Side-chain changes in a minibinder against a bacterial DUF3152 domain-containing protein

The starting design was a 63-residue minibinder that laid three strands, its second helix and its C-terminal tail against a mostly loop-built surface of a bacterial DUF3152 domain-containing protein. All structures and binding effects here are a prediction model's estimates, and none was measured.

Target sequence: MAAKAGRGGVTTITPGTGARGGTGRIIAYSVEVRQGTGLEARAVAGQIAEILSDPRGWQGSGRWTFRRVTPDLARVRFVIAAPAEVDRMCLPLRTLGYLSCRQGRYIVMNALRWQGAMPHWDGSVDSYRAYLVNHEMGHALGHGHAACPGHGAQAPVMMQQTKSLHGCRSNGWPFPQRGPVVPALAGLRLQ

Starting design: MDYSRIVFVAPSRDRRGRRVYLAVYRDERGRLKVAHVYREELANPERAARVREGLKIGEEAQS

The predicted pose of the binder on its target:
């Protein structure tokens, strides 16, 4: 079934591709970009898929793999909306024109955060998008919030980084050390 | 910063590790900005009240 371009966004079915690098349970998700955001739905969906399949993402644990499907088949539904619509969709949770929320199977993302992150975010917009997708998927996978483990430490992905970094460095990944081990000067350790 | 425009407040630390409040507020054009609020600023009772209200809002907000 081809993607349908609607006035509020696009839903893409990716038939039969199977798990990408995962060895565990398949988690079906969908992506919708609401009218009024100015975002291109294929680009948003593509970036979400890249984040979810990255070795540093939740798939890197070996417990899950992610498949993009139509909303009616999805266990997790990503929705990007303009701030006013986010506030309406997230009630009774207060999102303040500013925050995102999870409501049941829905992950309702604020388009302004997707486009520009937060003023206090010390990384790239792409790293903020990784944080947003992985943090909210982490809740869907059963993870609760974590605290900053100490000043200057790397934030756990489940820390509420949109609100504050609490003296931590920003981080978008559950497994930020994944990948080849790079000798001393790079400072990165991948597992 | 105009304290009447605070959207919410959260605990944070500055670059030297000092405890601060991070105030998220809207400027005159409605754009989101952040500022650190240090304890010295809270000697002003009106500012303290705004920060206290912002902290409550931040605790109630979800993401």
């Amino acid at each position: 079934m081809a993607a349908k371009a609607g006035r509020g966004g696009v839903t893409t079915i990716t038939p039969g591709t199977g798990a990408r690098g995962g060895t565990g349970r398949i988690i079906a998700y969908s992506v919708e970009v609401r009218q009024g955001t100015g975002l291109e739905a294929r680009a948003v969906a593509g970036q979400i898929a890249e984040i979810l399949s990255d070795p540093r993402g939740w798939q890197g644990s070996g417990r899950w793999t992610f498949r993009r499907v139509t909303p009616d088949l999805a266990r997790v539904r990503f929705v990007i909306a303009a701030p006013a619509e986010v506030d309406r969709m997230c009630l009774p949770l207060r999102t303040l024109g500013y925050l995102s929320c999870r409501q049941g199977r829905y992950i309702v993302m604020n388009a302004l955060r997707w486009q520009g992150a937060m003023p206090h975010w010390d990384g790239s917009v792409d790293s903020y998008r990784a944080y947003l997708v992985n943090h909210e998927m982490g809740h869907a996978l059963g993870h609760g919030h974590a605290a900053c483990p100490g000043h200057g430490a790397q934030a756990p992905v489940m820390m509420q980084q949109t609100k504050s970094l609490h003296g931590c460095r920003s981080n978008g990944w559950p497994f930020p050390q994944r990948g080849p081990v790079v000798p001393a000067l790079a400072g990165l350790r991948l597992q | 910063m105009d304290y009447s425009r605070i959207v919410f407040v959260a605990p944070s630390r500055d670059r030297r590790g000092r405890r601060v409040y991070l105030a998220v507020y809207r400027d005159e054009r409605g754009r989101l900005k952040v500022a650190h609020v240090y304890r010295e600023e809270l000697a002003n009772p009106e500012r303290a009240a705004r920060v206290r209200e912002g902290l409550k809002i931040g605790e109630e907000a979800q993401s």

The binder's first strand ran from the target's Leu96 and Tyr98 past Lys163 to Ser164 and His166. The other strands reached the target's Tyr98, Pro119, His120 and Ser164. Binder Glu60, in the helix, formed a salt bridge with target Arg94, and the tail lay against target Leu93 and Leu99. Each trial was made on the best design up to that point, called the working design.

Trial 1. Phe8→Asp/Lys33→Arg. Phe8, in the first strand, rested on the target's Leu96, Tyr98 and Lys163, while Lys33, in the third, only grazed target Pro119. The model indicated that this variant should bind more tightly than the start, and it became the working design. Asp8 stayed against Leu96 and Tyr98, adding a hydrogen bond to Tyr98 and a salt bridge with Lys163. Arg33 remained peripheral. A carboxylate suits a spot between a tyrosine hydroxyl and a lysine, so Asp8 was the likelier contributor, though this trial did not separate the changes.

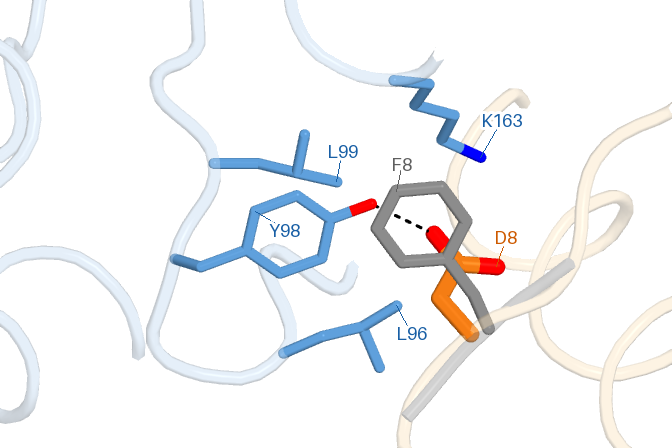
Phe8→Asp beside target Leu96, Tyr98, Leu99 and Lys163, with the old side chain gray, the new one orange and the target's residues blue. These views use one predicted model apiece and draw its polar contacts as dashes; only those that persist from model to model count as bonds in the text.

Trial 2. Leu22→Ile. Leu22, in the second strand, touched the target's His120 and Ser164. Once isoleucine was introduced, the design was predicted to be neither a tighter nor a weaker binder, so leucine stayed. Ile22 kept the Ser164 contact and gave up His120, while a few backbone hydrogen bonds came and went elsewhere. The exact shape of a hydrophobic side chain seemed to matter little here.

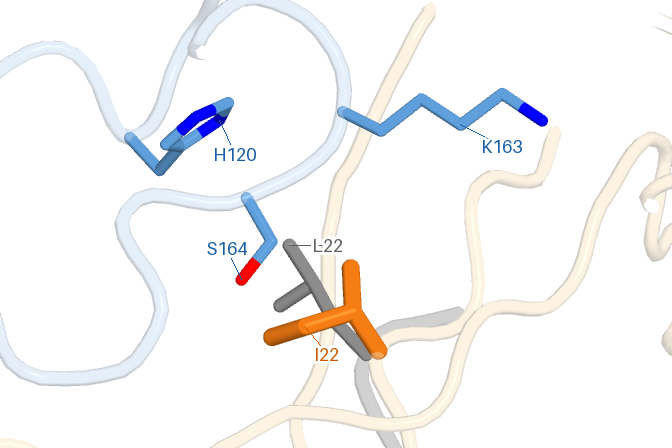
Leu22→Ile with target His120, Lys163 and Ser164.

Trial 3. Leu22→Glu. The same leucine, next to target His120 and Ser164, was replaced by an acid. In the computational screen, this was predicted to strengthen binding, and it was carried forward. Glu22 also left His120, but it hydrogen-bonded to Ser164. Binder Ser12 gained a hydrogen bond to the backbone of target His166, and the backbone of binder Ser63 gained one to target His139. The serine hydroxyl probably favored a polar partner, which neither leucine nor isoleucine could provide.

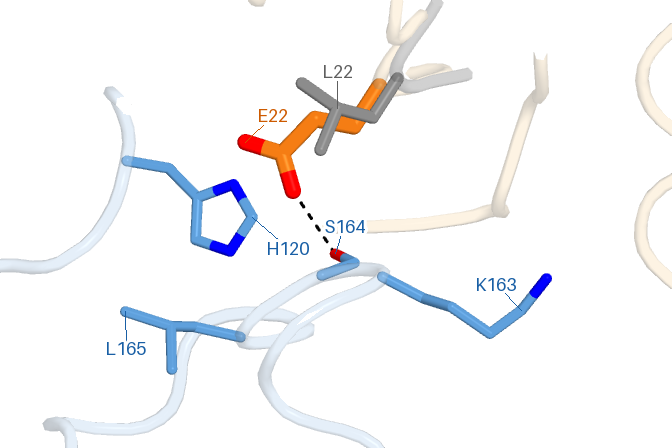
Leu22→Glu with target His120, Lys163, Ser164 and Leu165.

Trial 4. Ala61→Leu. Ala61, at the start of the tail, nestled against the target's Arg94 and Leu96. After this change, the binder showed a large loss in predicted affinity, and alanine was retained. The model could no longer place the binder reliably, so there were no new contacts to interpret. A plausible reading is that the space fitted a methyl group and little more.

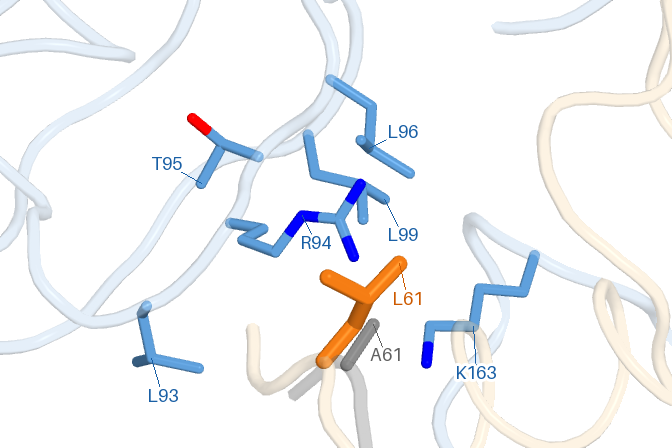
Ala61→Leu among target Leu93, Arg94, Thr95, Leu96, Leu99 and Lys163.

Trial 5. Ile57→Arg/Gln62→Asp. Ile57, in the second helix, leaned on target Leu96. Gln62, in the tail, touched target Leu93 and shared a backbone-to-backbone hydrogen bond with Arg94. The predicted verdict was no gain, no loss, and the working design stood. Arg57 only brushed Leu96, and Asp62 traded the old contacts for a hydrogen bond to target Gln160. Either both changes were harmless or their effects cancelled.

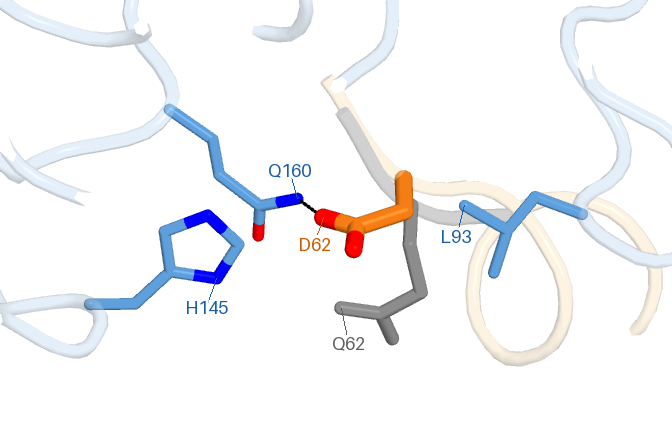
Gln62→Asp with target Leu93, His145 and Gln160.

Trial 6. Gln62→Asp. This time the glutamine that lay against target Leu93 and Arg94 was changed alone. The variant was expected to bind far less tightly than the working design and was set aside. Asp62 again hydrogen-bonded to Gln160, which apparently did not make up for what glutamine had supplied. By comparison, Arg57 seemed to have offset the cost in trial 5. The contacts did not show how, although the pair did preserve the binder's net charge.

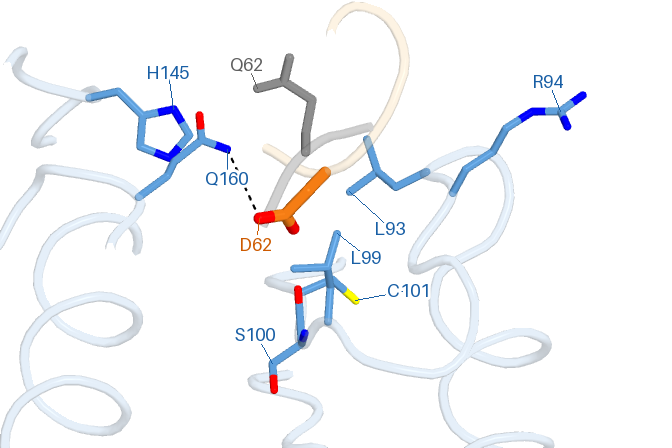
Gln62→Asp with target Leu93, Arg94, Leu99, Ser100, Cys101, His145 and Gln160.

Trial 7. Asp8→Phe. This restored the original residue in place of the aspartate that touched target Leu96 and bonded to Tyr98 and Lys163. Once phenylalanine was back, the design became a much weaker binder in the model, so Asp8 stayed. The ring lay against target Met118 and Lys163, with neither the hydrogen bond nor the salt bridge, and binder Val24 lost touch with Tyr98. With Arg33 still present, this isolated position 8 and supported the idea that its polar bonds outweighed aromatic bulk.

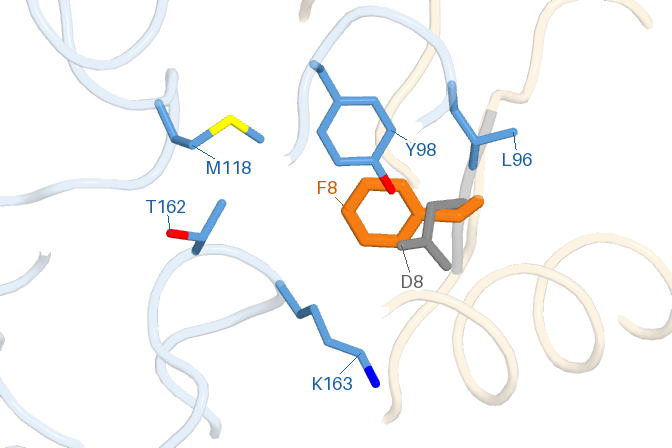
Asp8→Phe with target Leu96, Tyr98, Met118, Thr162 and Lys163.

Trial 8. Leu32→Ile/Ser63→Val. Leu32, in the third strand, sat against the target's Tyr98 and Met118. The terminal Ser63 touched target Leu99, and its backbone hydrogen-bonded to His135, His139 and His145. The screen predicted stronger binding for the pair, and both changes entered the working design. Ile32 kept the same partners. Val63 stayed on Leu99, with its backbone now bonded to His139 and Gln160, and binder Gln62 also bonded to Gln160. Valine may be a better neighbor for leucine than serine is, but neither change was tested alone.

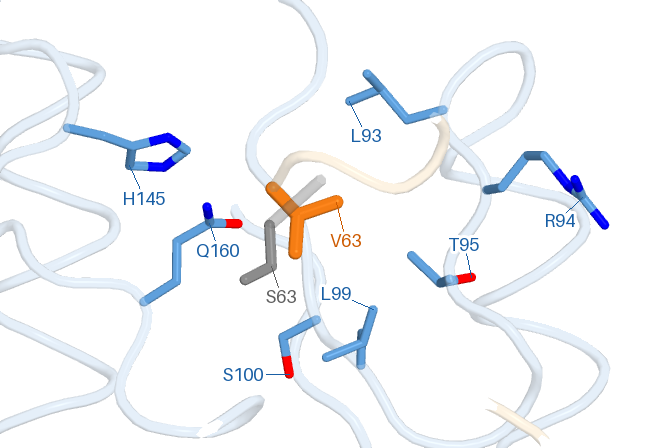
Ser63→Val with target Leu93, Arg94, Thr95, Leu99, Ser100, His145 and Gln160.

Trial 9. Asp14→Tyr. Asp14, at the end of the first strand, made only glancing contact with target His151. After the swap, computed affinity fell far below that of the working design, and the change was discarded. No trustworthy binding arrangement emerged. So faint a contact did not explain the result, and the aspartate may instead have helped shape the binder's adjoining loop.

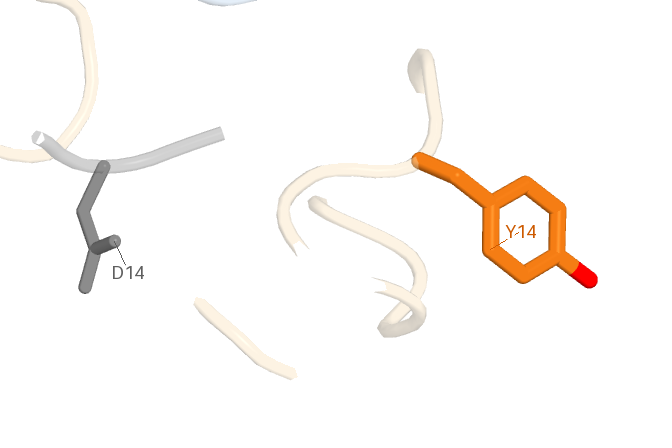
Asp14→Tyr laid onto the earlier design's pose, with no target residue near enough to draw.

Trial 10. Ala10→Ser. Ala10, in the first strand, lay at the edge of contact with the target's Ser164 and His166. The serine variant was a keeper, predicted to bind the target better, and it became the working design. Ser10 only skimmed those residues and Lys163, while the backbone of binder Val63 picked up a hydrogen bond to target His135. A small hydroxyl may suit these polar surroundings, but no direct bond accounted for the gain.

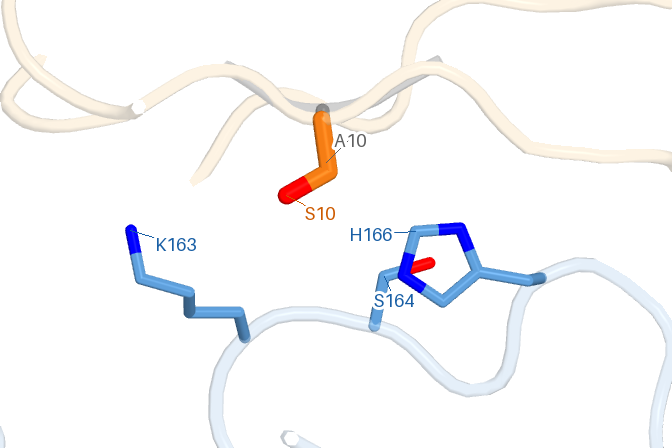
Ala10→Ser near target Lys163, Ser164 and His166.

Trial 11. Asp14→Glu. The aspartate that grazed target His151 was lengthened by a methylene group, keeping its charge. By the model's estimate, this variant should bind much less tightly than the working design, so Asp14 remained. As with tyrosine, the binder could not be positioned with confidence. Negative charge alone was evidently not enough, which pointed to aspartate's short reach or its backbone preferences.

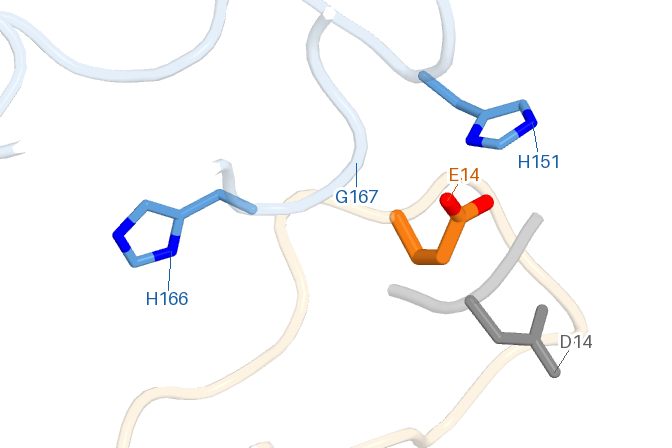
Asp14→Glu laid onto the earlier design's pose, near target His151, His166 and Gly167.

Trial 12. Asp8→Lys. This reversed the charge of the residue that touched target Leu96 and bonded to Tyr98 and Lys163. With lysine introduced, the design became a far weaker predicted binder and was not kept. Lys8 still lay along Leu96 and Tyr98 and found a hydrogen bond to the backbone of Lys163, but the salt bridge and the bond to Tyr98 were gone. Losing those, and putting like charges together, probably explained the drop.

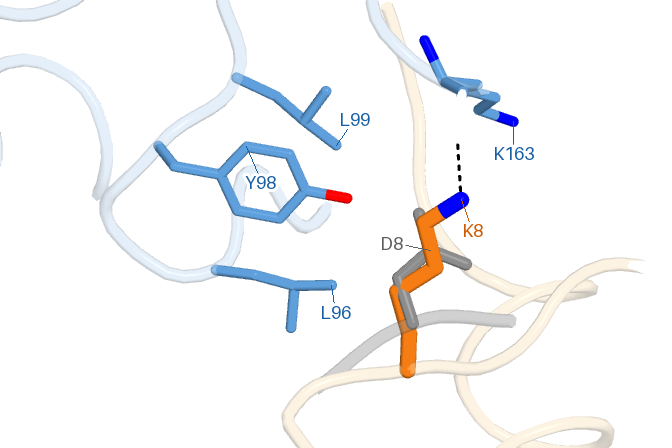
Asp8→Lys with target Leu96, Tyr98, Leu99 and Lys163.

Trial 13. Pro11→Val/Ala61→Lys. The backbone of Pro11, in the first strand, hydrogen-bonded to target His166. Ala61 touched target Arg94 and Leu96, and its backbone bonded to Lys163. The screen predicted sharply weakened binding, and neither change was adopted. Val11 preserved the His166 bond, whereas Lys61 lost all of alanine's contacts and merely brushed target Leu93. That fitted crowding at position 61, though losing proline's rigidity could also have contributed.

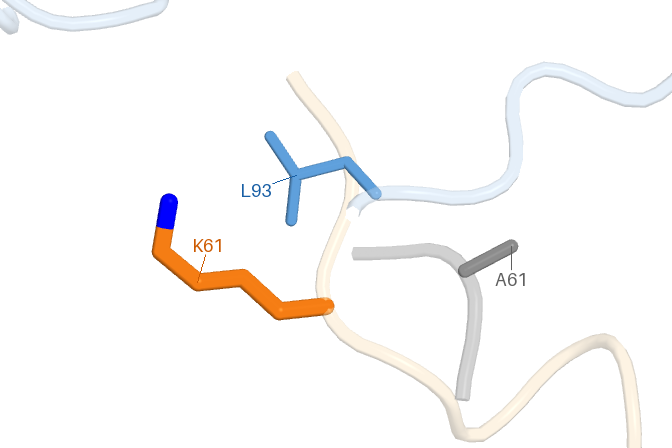
Ala61→Lys near target Leu93, with the old binder laid onto the new pose.

Trial 14. Asp8→Glu/Ala61→Arg. Asp8 was bonded to the target's Tyr98 and Lys163, and Ala61 was tucked against Arg94 and Leu96. After these changes, the binder showed a large loss in modelled affinity, and the working design was unchanged. Glu8 kept both of aspartate's polar bonds. Arg61 held the backbone bond to Lys163 but moved from Leu96 to Leu93, and the tail lost hydrogen bonds to target Gln160 and His139. A bulky cation beside Arg94 was the likelier cause, although glutamate was never tested alone at position 8.

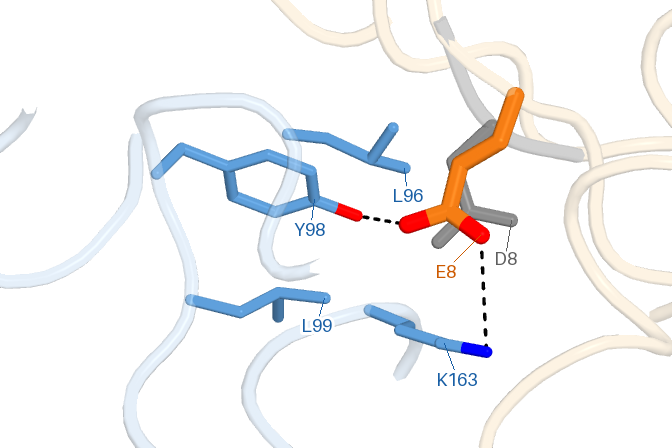
Asp8→Glu with target Leu96, Tyr98, Leu99 and Lys163.

Trial 15. Ser10→His/Gln62→Asp. Ser10 lightly touched the target's Lys163, Ser164 and His166, and Gln62 hydrogen-bonded to target Gln160. This variant was a drop, predicted to bind the target worse. His10 bonded to Tyr98 and pressed against Lys163 and Ser164, but binder Asp8 lost its salt bridge with Lys163. Asp62 kept the Gln160 bond. Histidine may have disturbed the salt bridge, but Asp62 had been costly alone in an earlier design, so the loss could not be assigned to either.

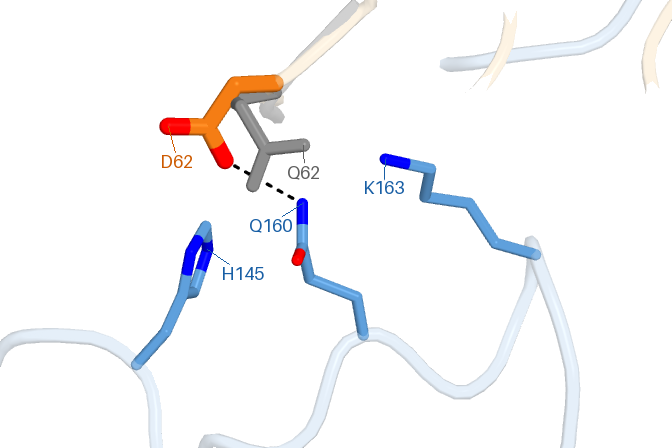
Gln62→Asp with target His145, Gln160 and Lys163.

The best design overall came from trial 10 and carried Phe8→Asp/Ala10→Ser/Leu22→Glu/Leu32→Ile/Lys33→Arg/Ser63→Val. It was predicted to bind far better than the start, with a confidently modelled interface.

Final design: MDYSRIVDVSPSRDRRGRRVYEAVYRDERGRIRVAHVYREELANPERAARVREGLKIGEEAQV

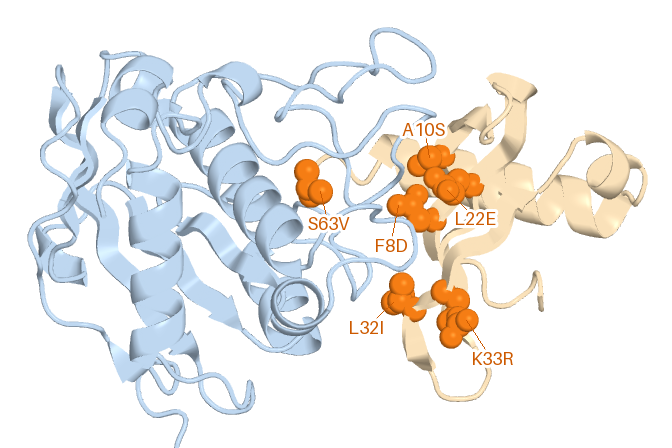
The whole final complex, with the target pale blue, the binder pale orange and the side chains that differ from the start as orange spheres.

For this target, the predictions favored well-placed polar groups. The clearest were an aspartate at binder position 8, bridging target Tyr98 and Lys163, and a glutamate at 22, bonded to target Ser164. A small serine was preferred at 10. Around these, binder Val7, Val24, Ile32, Val34 and Ile57 covered the target's Leu96, Tyr98, Met118 and Pro119, while binder Ser12 bonded to target Ser164 and His166 and binder Glu60 paired with target Arg94, though most of these were never varied. In the tail, the favored residues were a compact alanine at 61, glutamine at 62 and, less certainly, valine at 63 against target Leu99.

The predictions argued against phenylalanine or lysine at 8, bulky side chains at 61, and aspartate at 62 without a compensating change. They also favored leaving Asp14 alone, since even glutamate was poorly tolerated at a position that hardly met the target.